The target is the UPF0213 protein F3I50_16835 from Gammaproteobacteria, or possibly one domain of it. The site covers a patch of beta strands with the helices and loops beside them, and the binder is a 122-residue nanobody.

Target sequence: MSQQWQLYIVRTAKGSLYTGITTDVMRRFDQHQTGRGARALRGKGPLALVFHCDAGDRASASRLEYQVKQLTRQQKLQLVAGQPVSLESWLGITAGD

Starting binder: QVQLVESGGGLVQAGGSLRLSCAASGFTSRNVVFAWFRRAPGKEREFVAAILRLFGDTFYTDSVKGRFTISRDHAKNTVSLQMNSLRPEDTAVYYCAAVRLARRREPSYSYWGQGTRVTVSA

Computed backbone of the complex, before any changes:
Amino acid sequence: MSQQWQLYIVRTAKGSLYTGITTDVMRRFDQHQTGRGARALRGKGPLALVFHCDAGDRASASRLEYQVKQLTRQQKLQLVAGQPVSLESWLGITAGD
Amino acid sequence: QVQLVESGGGLVQAGGSLRLSCAASGFTSRNVVFAWFRRAPGKEREFVAAILRLFGDTFYTDSVKGRFTISRDHAKNTVSLQMNSLRPEDTAVYYCAAVRLARRREPSYSYWGQGTRVTVSA
């Protein structure tokens, strides 16, 4: 049974936006908050989880992560402000999937 | 229990200003995005502006940048939209909307006000 991957975005105290994927967003976010997560986020608190969505299987999630990481900070804020149901539709990859 | 109530709409001449307010109640989480949307006659609802409640980050659609300002008041649980240099094409019903962050099951705006009408005459 394939696991459901999720894509998420974390905002640091200074306003940087970190994109990641995981099978358990709340657990991963807790790891980041306690310094047991990504090295890039250590010492950058307080952190906020500002976006997450289903991203399908690992291959799909990795593809979406790559595309979101290519966005500028302003584009990531637009994504967060929009809170899209389908990240694929928002990125213009597929409609109606 | 969650309610969003808009106020401040009305009739104004082109070049004028209006300030819309949205009273928000019933939110237990402070990690919320507030936004304004508008619907012009015969058109689809469109995004206008948003603010992250916790950090104050803002975003605006291109057609209102430099003219509209979204702001928040932590103590009063209100979100405001200051609209300056109004144009006839800004005529619409303006809606306050909100979404709670960190909840996967409701990933988009789930809470909406009833709308407040803004008419900008030439």

Numbering runs sequentially along each chain and follows no antibody scheme. All structures and binding effects here are computed, and none has been tested experimentally.

The first mutant has two CDR3 swaps, R to G at position 104 and E to Y at position 106. Binder R104 grazes target Q6 and H52, while E106 has no lasting contact. In this binder, the pair is predicted to reduce binding. No reliable pose emerges, and the effects of the two swaps cannot be separated.

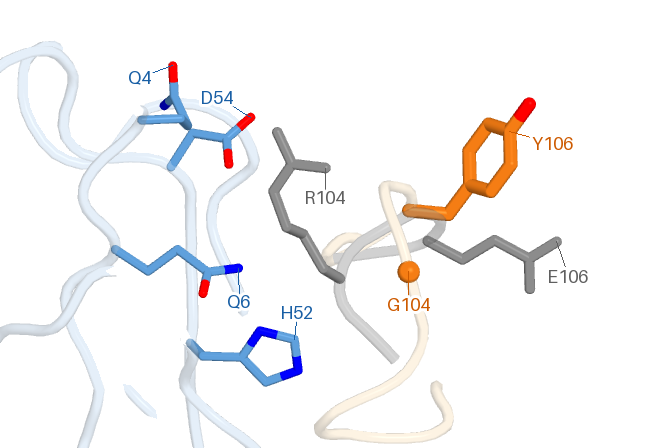
R to G at position 104 and E to Y at position 106, overlaid on the earlier pose, with old side chains gray, new ones orange and target Q4, Q6, H52 and D54 blue. Dashes in these pictures mark polar contacts in a single prediction; the text goes by what most predictions agree on, which may be fewer bonds.

Next come N to W at position 31, in CDR1, and R to A at position 104. Binder N31 hydrogen-bonds to the backbone of target L49, and R104 skims target Q6 and H52. The predicted outcome is a large loss of binding. The pose is uncertain. Replacing a small amide with a bulky ring could break the hydrogen bond, but losing the arginine may also matter.

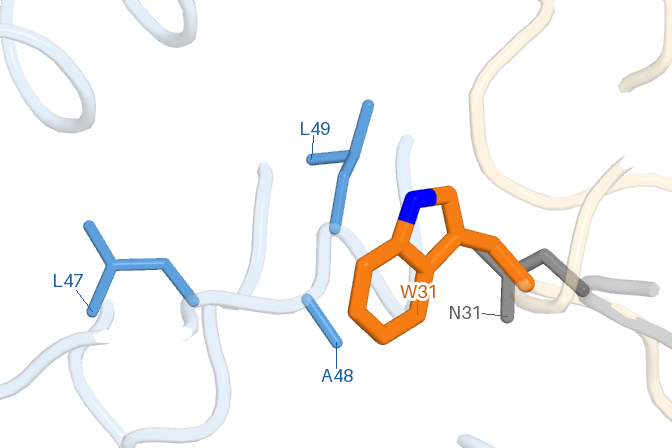
N to W at position 31, beside target L47, A48 and L49.

Looked at A to V at position 102 today, where the CDR3 alanine rests on target L49. Predicted call: reduces binding. The branched side chain may not fit the loop as it sits here, though there is no dependable pose to check.

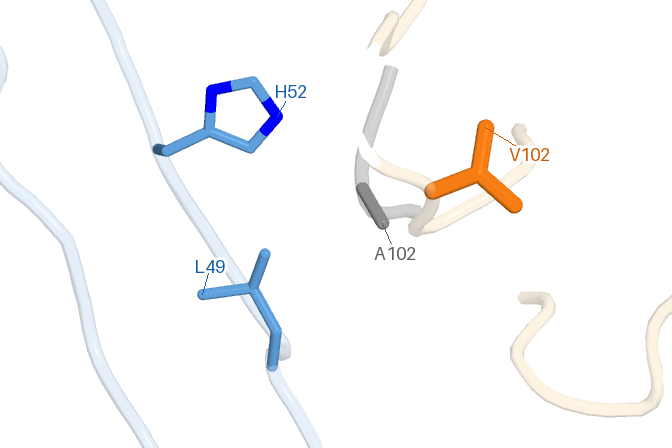
A to V at position 102, with target L49 and H52.

In CDR2, F to S at position 59 removes a ring that lies against target Q78 and A81. Carrying this swap, the binder is expected to attach more firmly, and it becomes the best design so far. S59 only brushes that helix, but binder D57 gains a salt bridge to target R73 and contact with target L77. The smaller side chain may let CDR2 settle differently.

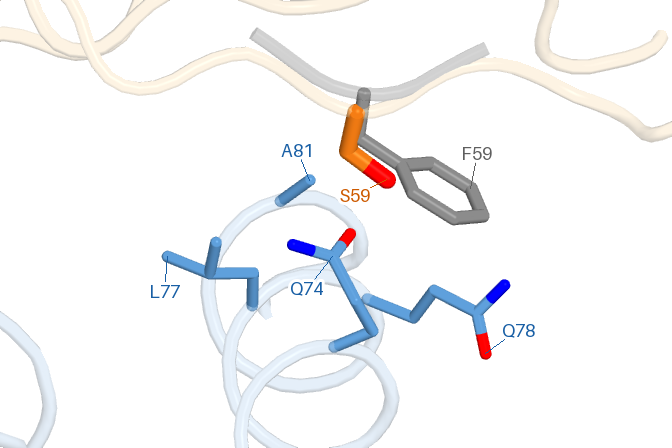
F to S at position 59, facing target Q74, L77, Q78 and A81.

The next mutant adds R to D at position 100 and S to G at position 108, both in CDR3. Binder R100 has no stable contact, and S108 hydrogen-bonds to the backbone of target Q83. In this binder, the swaps boost predicted binding, and both are kept.

D100 stays off the target, and G108 lightly meets target Q83 and P84. Binder L101 and R104 gain hydrogen bonds to target H52, and binder L52 reaches target V80. Packing is lost between binder A102 and target L49, and between binder Y109 and target A81. CDR3 seems to reseat along the strand, helped by the charge reversal, glycine's flexibility or both.

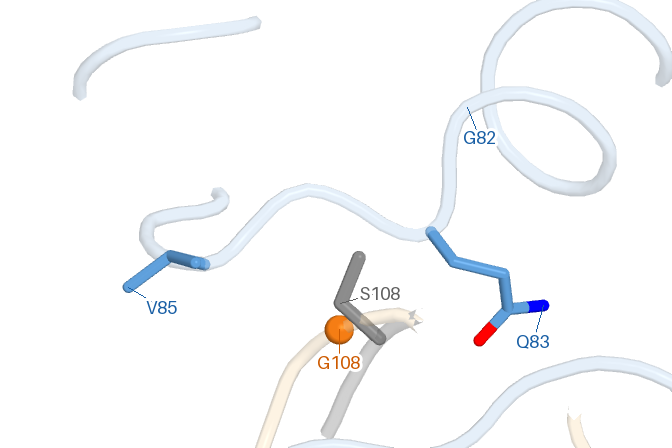
S to G at position 108, near target G82, Q83 and V85.

G to D at position 108 puts an acid where the glycine skirts target Q83 and P84. The computed outcome is a large loss of binding. D108 just reaches target Q83, the pose shifts, and the newly gained contacts with target H52 and V80 disappear. This loop arrangement may need glycine's small size or backbone freedom.

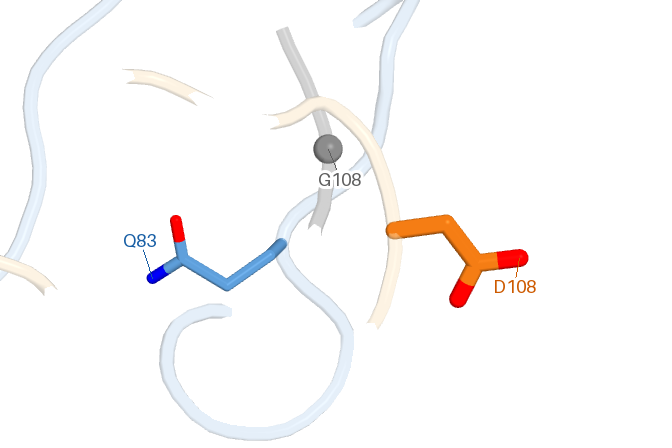
G to D at position 108, with target Q83.

Looked at E to Y at position 106 alone today. The glutamate has no regular partner on the target. Predicted call: does essentially nothing to binding, so the swap is dropped. The tyrosine finds no partner either, although binder G108 gains a backbone hydrogen bond with target Q83. This hints that losing R104 hurt the first mutant, though the background differs.

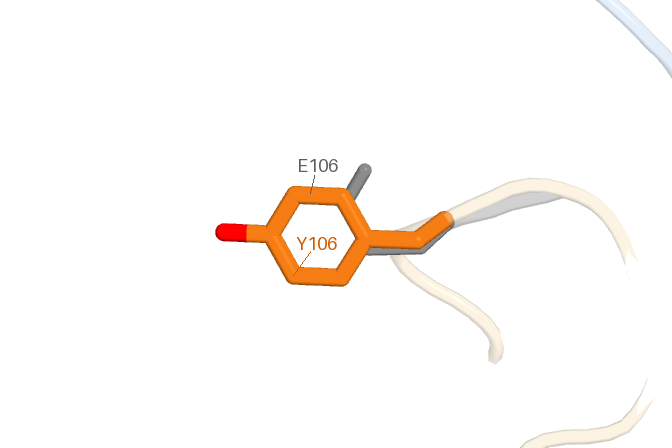
E to Y at position 106, with no target residue near enough to draw.

Another mutant pairs D to Q at position 57 with G to N at position 108. Binder D57 forms salt bridges with target R11 and R73 and leans on target L77, while G108 grazes target Q83 and P84. Carrying both, the binder is expected to attach far less firmly. It has no trustworthy pose. Neutral glutamine cannot keep the salt bridges, and asparagine may disturb CDR3 as aspartate appears to, so either could be responsible.

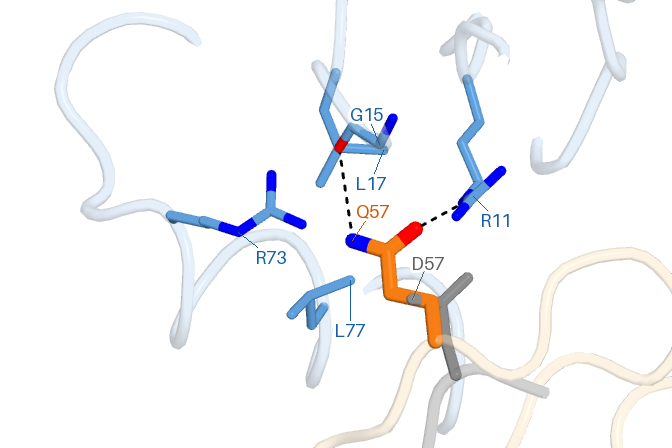
D to Q at position 57, with target R11, R73 and L77 among the residues drawn.

S to F at position 59 restores the ring where serine only brushes target L77, Q78 and A81. In this binder, the swap is predicted to boost binding, giving a new best design so far. F59 sits against target L77 and A81. Binder N31 gains packing with target F29 and L49, and binder F55 with target A13, while binder L52 and D57 give up some of theirs. Since the opposite swap is favored earlier, the preference here probably depends on the changes since made in CDR3.

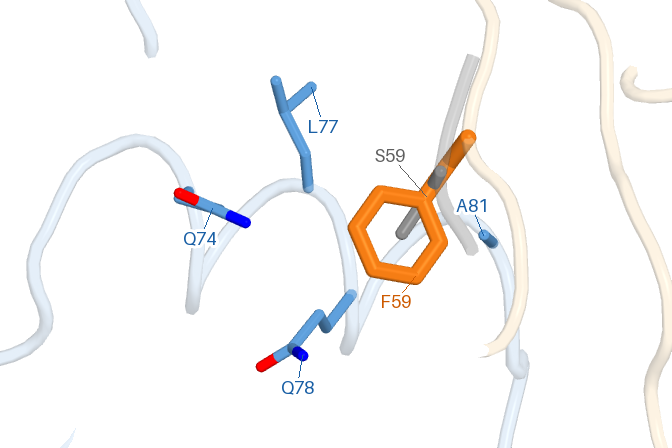
S to F at position 59, facing target Q74, L77, Q78 and A81.

A to V at position 102 comes up again, with the alanine now against target M26. The modelled outcome is no real change in binding, and the swap is not kept. Valine holds the same contact, while binder L101 loses touch with target Q83. The reseated loop seems to have room for the extra bulk.

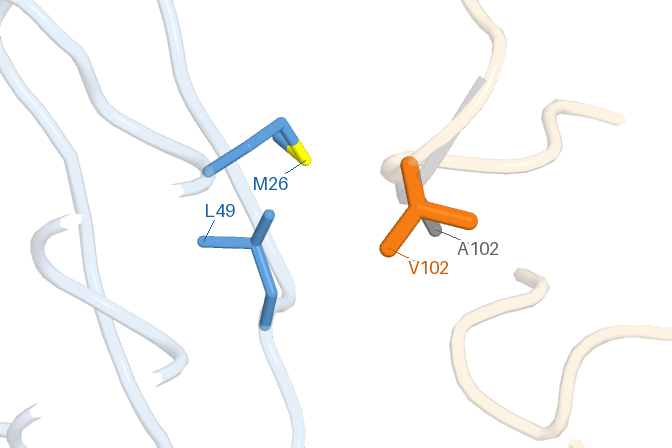
A to V at position 102, with target M26 and L49.

Looked at R to D at position 30 with L to P at position 101 today. Binder R30, in CDR1, skims target Q33 and P46 to A48. Binder L101 lies across target L49 to H52 and Q83, with a backbone hydrogen bond to H52. Predicted call: sharply reduces binding.

D30 makes no lasting contact. P101 keeps the hydrogen bond but packs only against target V50. Binder N31 and L52 also lose packing, although A102 regains target L49. The shrunken hydrophobic contact is a plausible cause, but the acid may contribute.

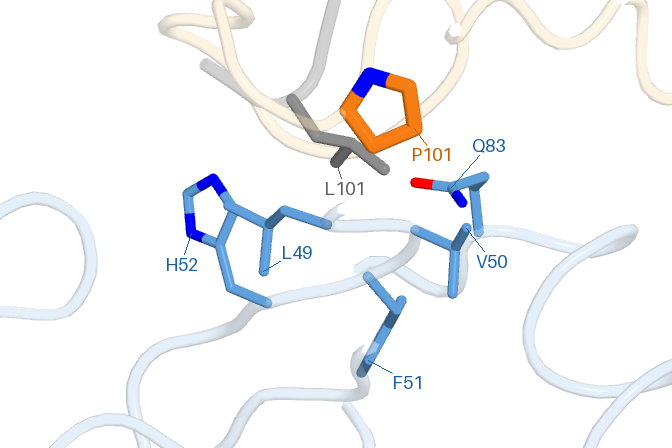
L to P at position 101, with target L49 to H52 and Q83.

Two CDR2 swaps follow, L to V at position 52 and F to M at position 55. Binder L52 rests on target V50, and F55 nestles among target R11, A13, P46 and A48. With these swaps, the binder is predicted to attach much less firmly. No clear pose results. Both replacements are hydrophobic, so leucine's reach, the ring's flat shape or both may be what counts.

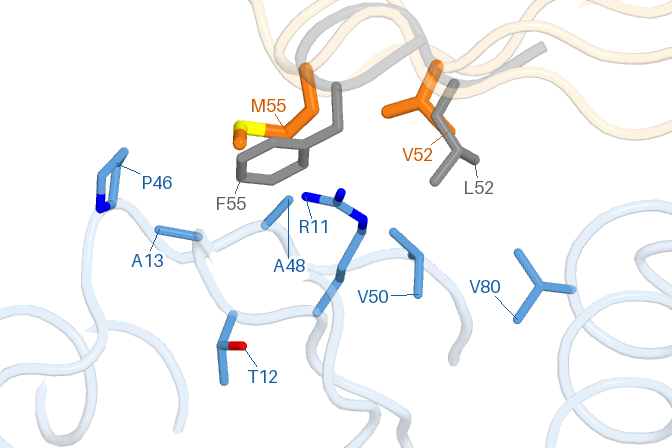
L to V at position 52 and F to M at position 55, near target R11, A13, P46, A48 and V50.

D to S at position 57 comes with P to L at position 107. Binder D57 pairs with target R11 and R73, and P107 in CDR3 touches target V85. In this binder, the swaps greatly reduce predicted binding. The pose is unresolved. Lost charge pairing could explain this, as could losing a proline that shapes the loop.

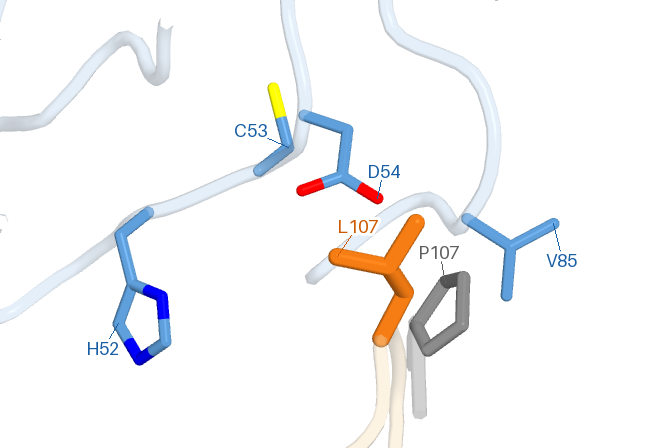
P to L at position 107, with target H52, C53, D54 and V85.

Y to R at position 109 replaces a CDR3 tyrosine that covers target A81 and Q83 and hydrogen-bonds to the A81 backbone. The predicted outcome is a large loss of binding. The mutant cannot be placed reliably. A flexible, charged chain is probably a poor substitute for a ring that both packs and bonds at this helix end.

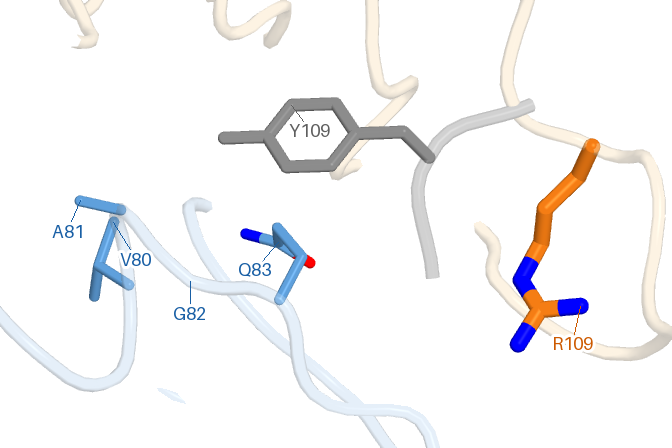
Y to R at position 109, overlaid on the earlier pose beside target V80 to Q83.

Looked at R to V at position 30 with A to V at position 102 today. Binder R30 grazes target Q33 and P46 to A48, and A102 meets target M26. Predicted call: enhances binding, and this is now the best design so far.

V30 has no persistent contact, and V102 stays on target M26. Binder L101 and R104 lose contacts with target Q83. The swap at 102 alone is neutral on the same background, so the gain likely comes from position 30 or the combination. The contacts do not explain it.

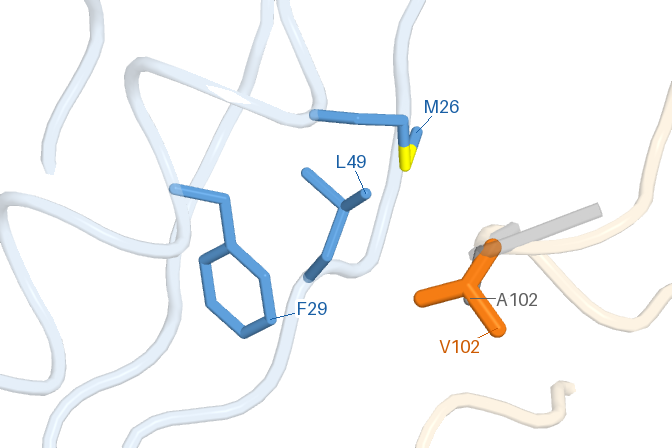
A to V at position 102, with target M26, F29 and L49.

L to N at position 52 puts an amide where the binder's leucine presses on target V50. Carrying it, the binder is expected to attach far less firmly. N52 hardly reaches that valine, and a regained hydrogen bond from binder R104 to target Q83 does not compensate. This spot appears to need nonpolar packing.

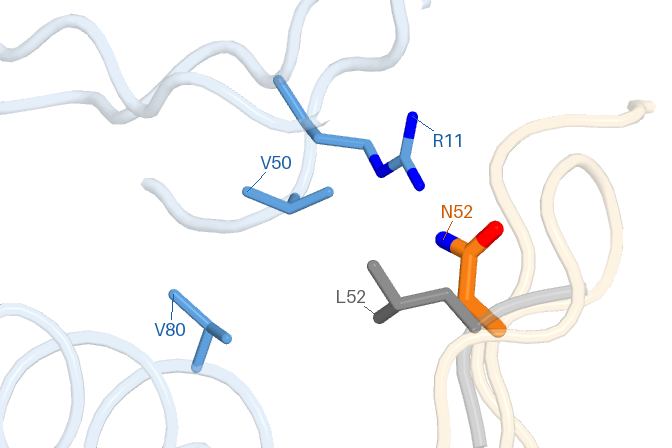
L to N at position 52, with target R11, V50 and V80.

T to V at position 58 alters a CDR2 residue in faint contact with target L77. In this binder, the swap leaves predicted binding about the same and is not kept. The similarly shaped valine makes the same faint contact, suggesting that the hydroxyl adds little.

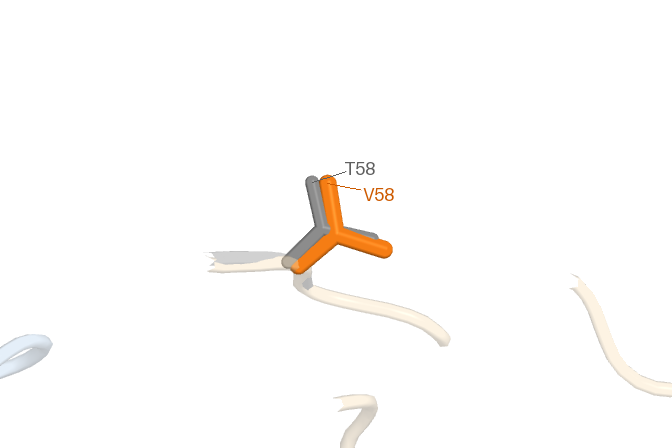
T to V at position 58, with no target residue close enough to show.

L to P at position 101 is now tried alone. The leucine spans target L49 to H52, and its backbone bonds to H52. The computed outcome is a large loss of binding. Proline again keeps the bond and packs only against target V50. Binder N31 loses target F29, binder L52 loses target V50, and binder R104 loses a hydrogen bond to target H52, despite some new contacts elsewhere. Proline seems too compact and rigid to cover the strand, which could account for the earlier paired result without any effect from D30.

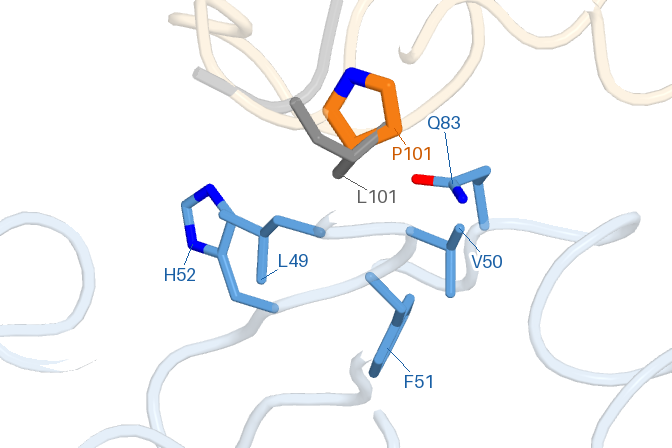
L to P at position 101, against target L49, V50, F51, H52 and Q83.

The best design overall carries R to V at position 30, R to D at position 100, A to V at position 102 and S to G at position 108. It is predicted to bind far better than the start, and its interface is modelled with confidence.

Final binder: QVQLVESGGGLVQAGGSLRLSCAASGFTSVNVVFAWFRRAPGKEREFVAAILRLFGDTFYTDSVKGRFTISRDHAKNTVSLQMNSLRPEDTAVYYCAAVDLVRRREPGYSYWGQGTRVTVSA

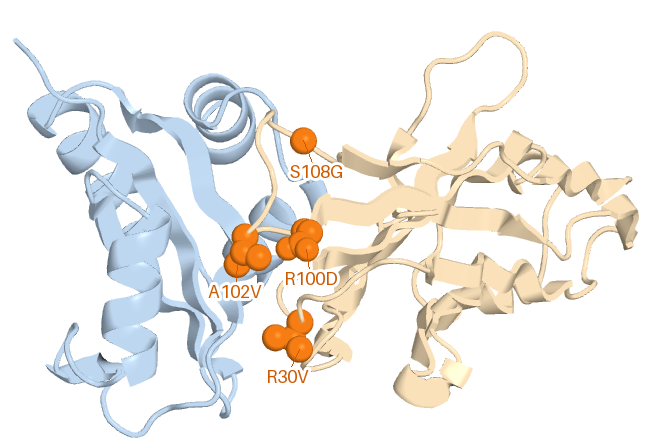
The whole final complex, with the target pale blue, the binder pale orange and side chains that differ from the start as orange spheres.

The predictions favor a binder that covers the target's L49 to H52 strand with nonpolar side chains, most clearly leucines at binder positions 52 and 101, and hydrogen-bonds to it through binder N31, R104 and the L101 backbone. They also favor binder Y109 against target A81 and Q83, and glycine at 108 alongside D100. An acid at binder position 57 facing target R11 and R73, a ring at 55 and proline at 107 look worth keeping, though that evidence comes only from paired swaps.

Other preferences depend on context. With the altered CDR3, the predictions favor phenylalanine at binder position 59, tolerate valine at 102 and prefer valine to arginine at 30 in its company. Positions 58 and 106 accept the single swaps tried. The changes to avoid for predicted binding are proline at 101, asparagine at 52, aspartate at 108 and arginine at 109.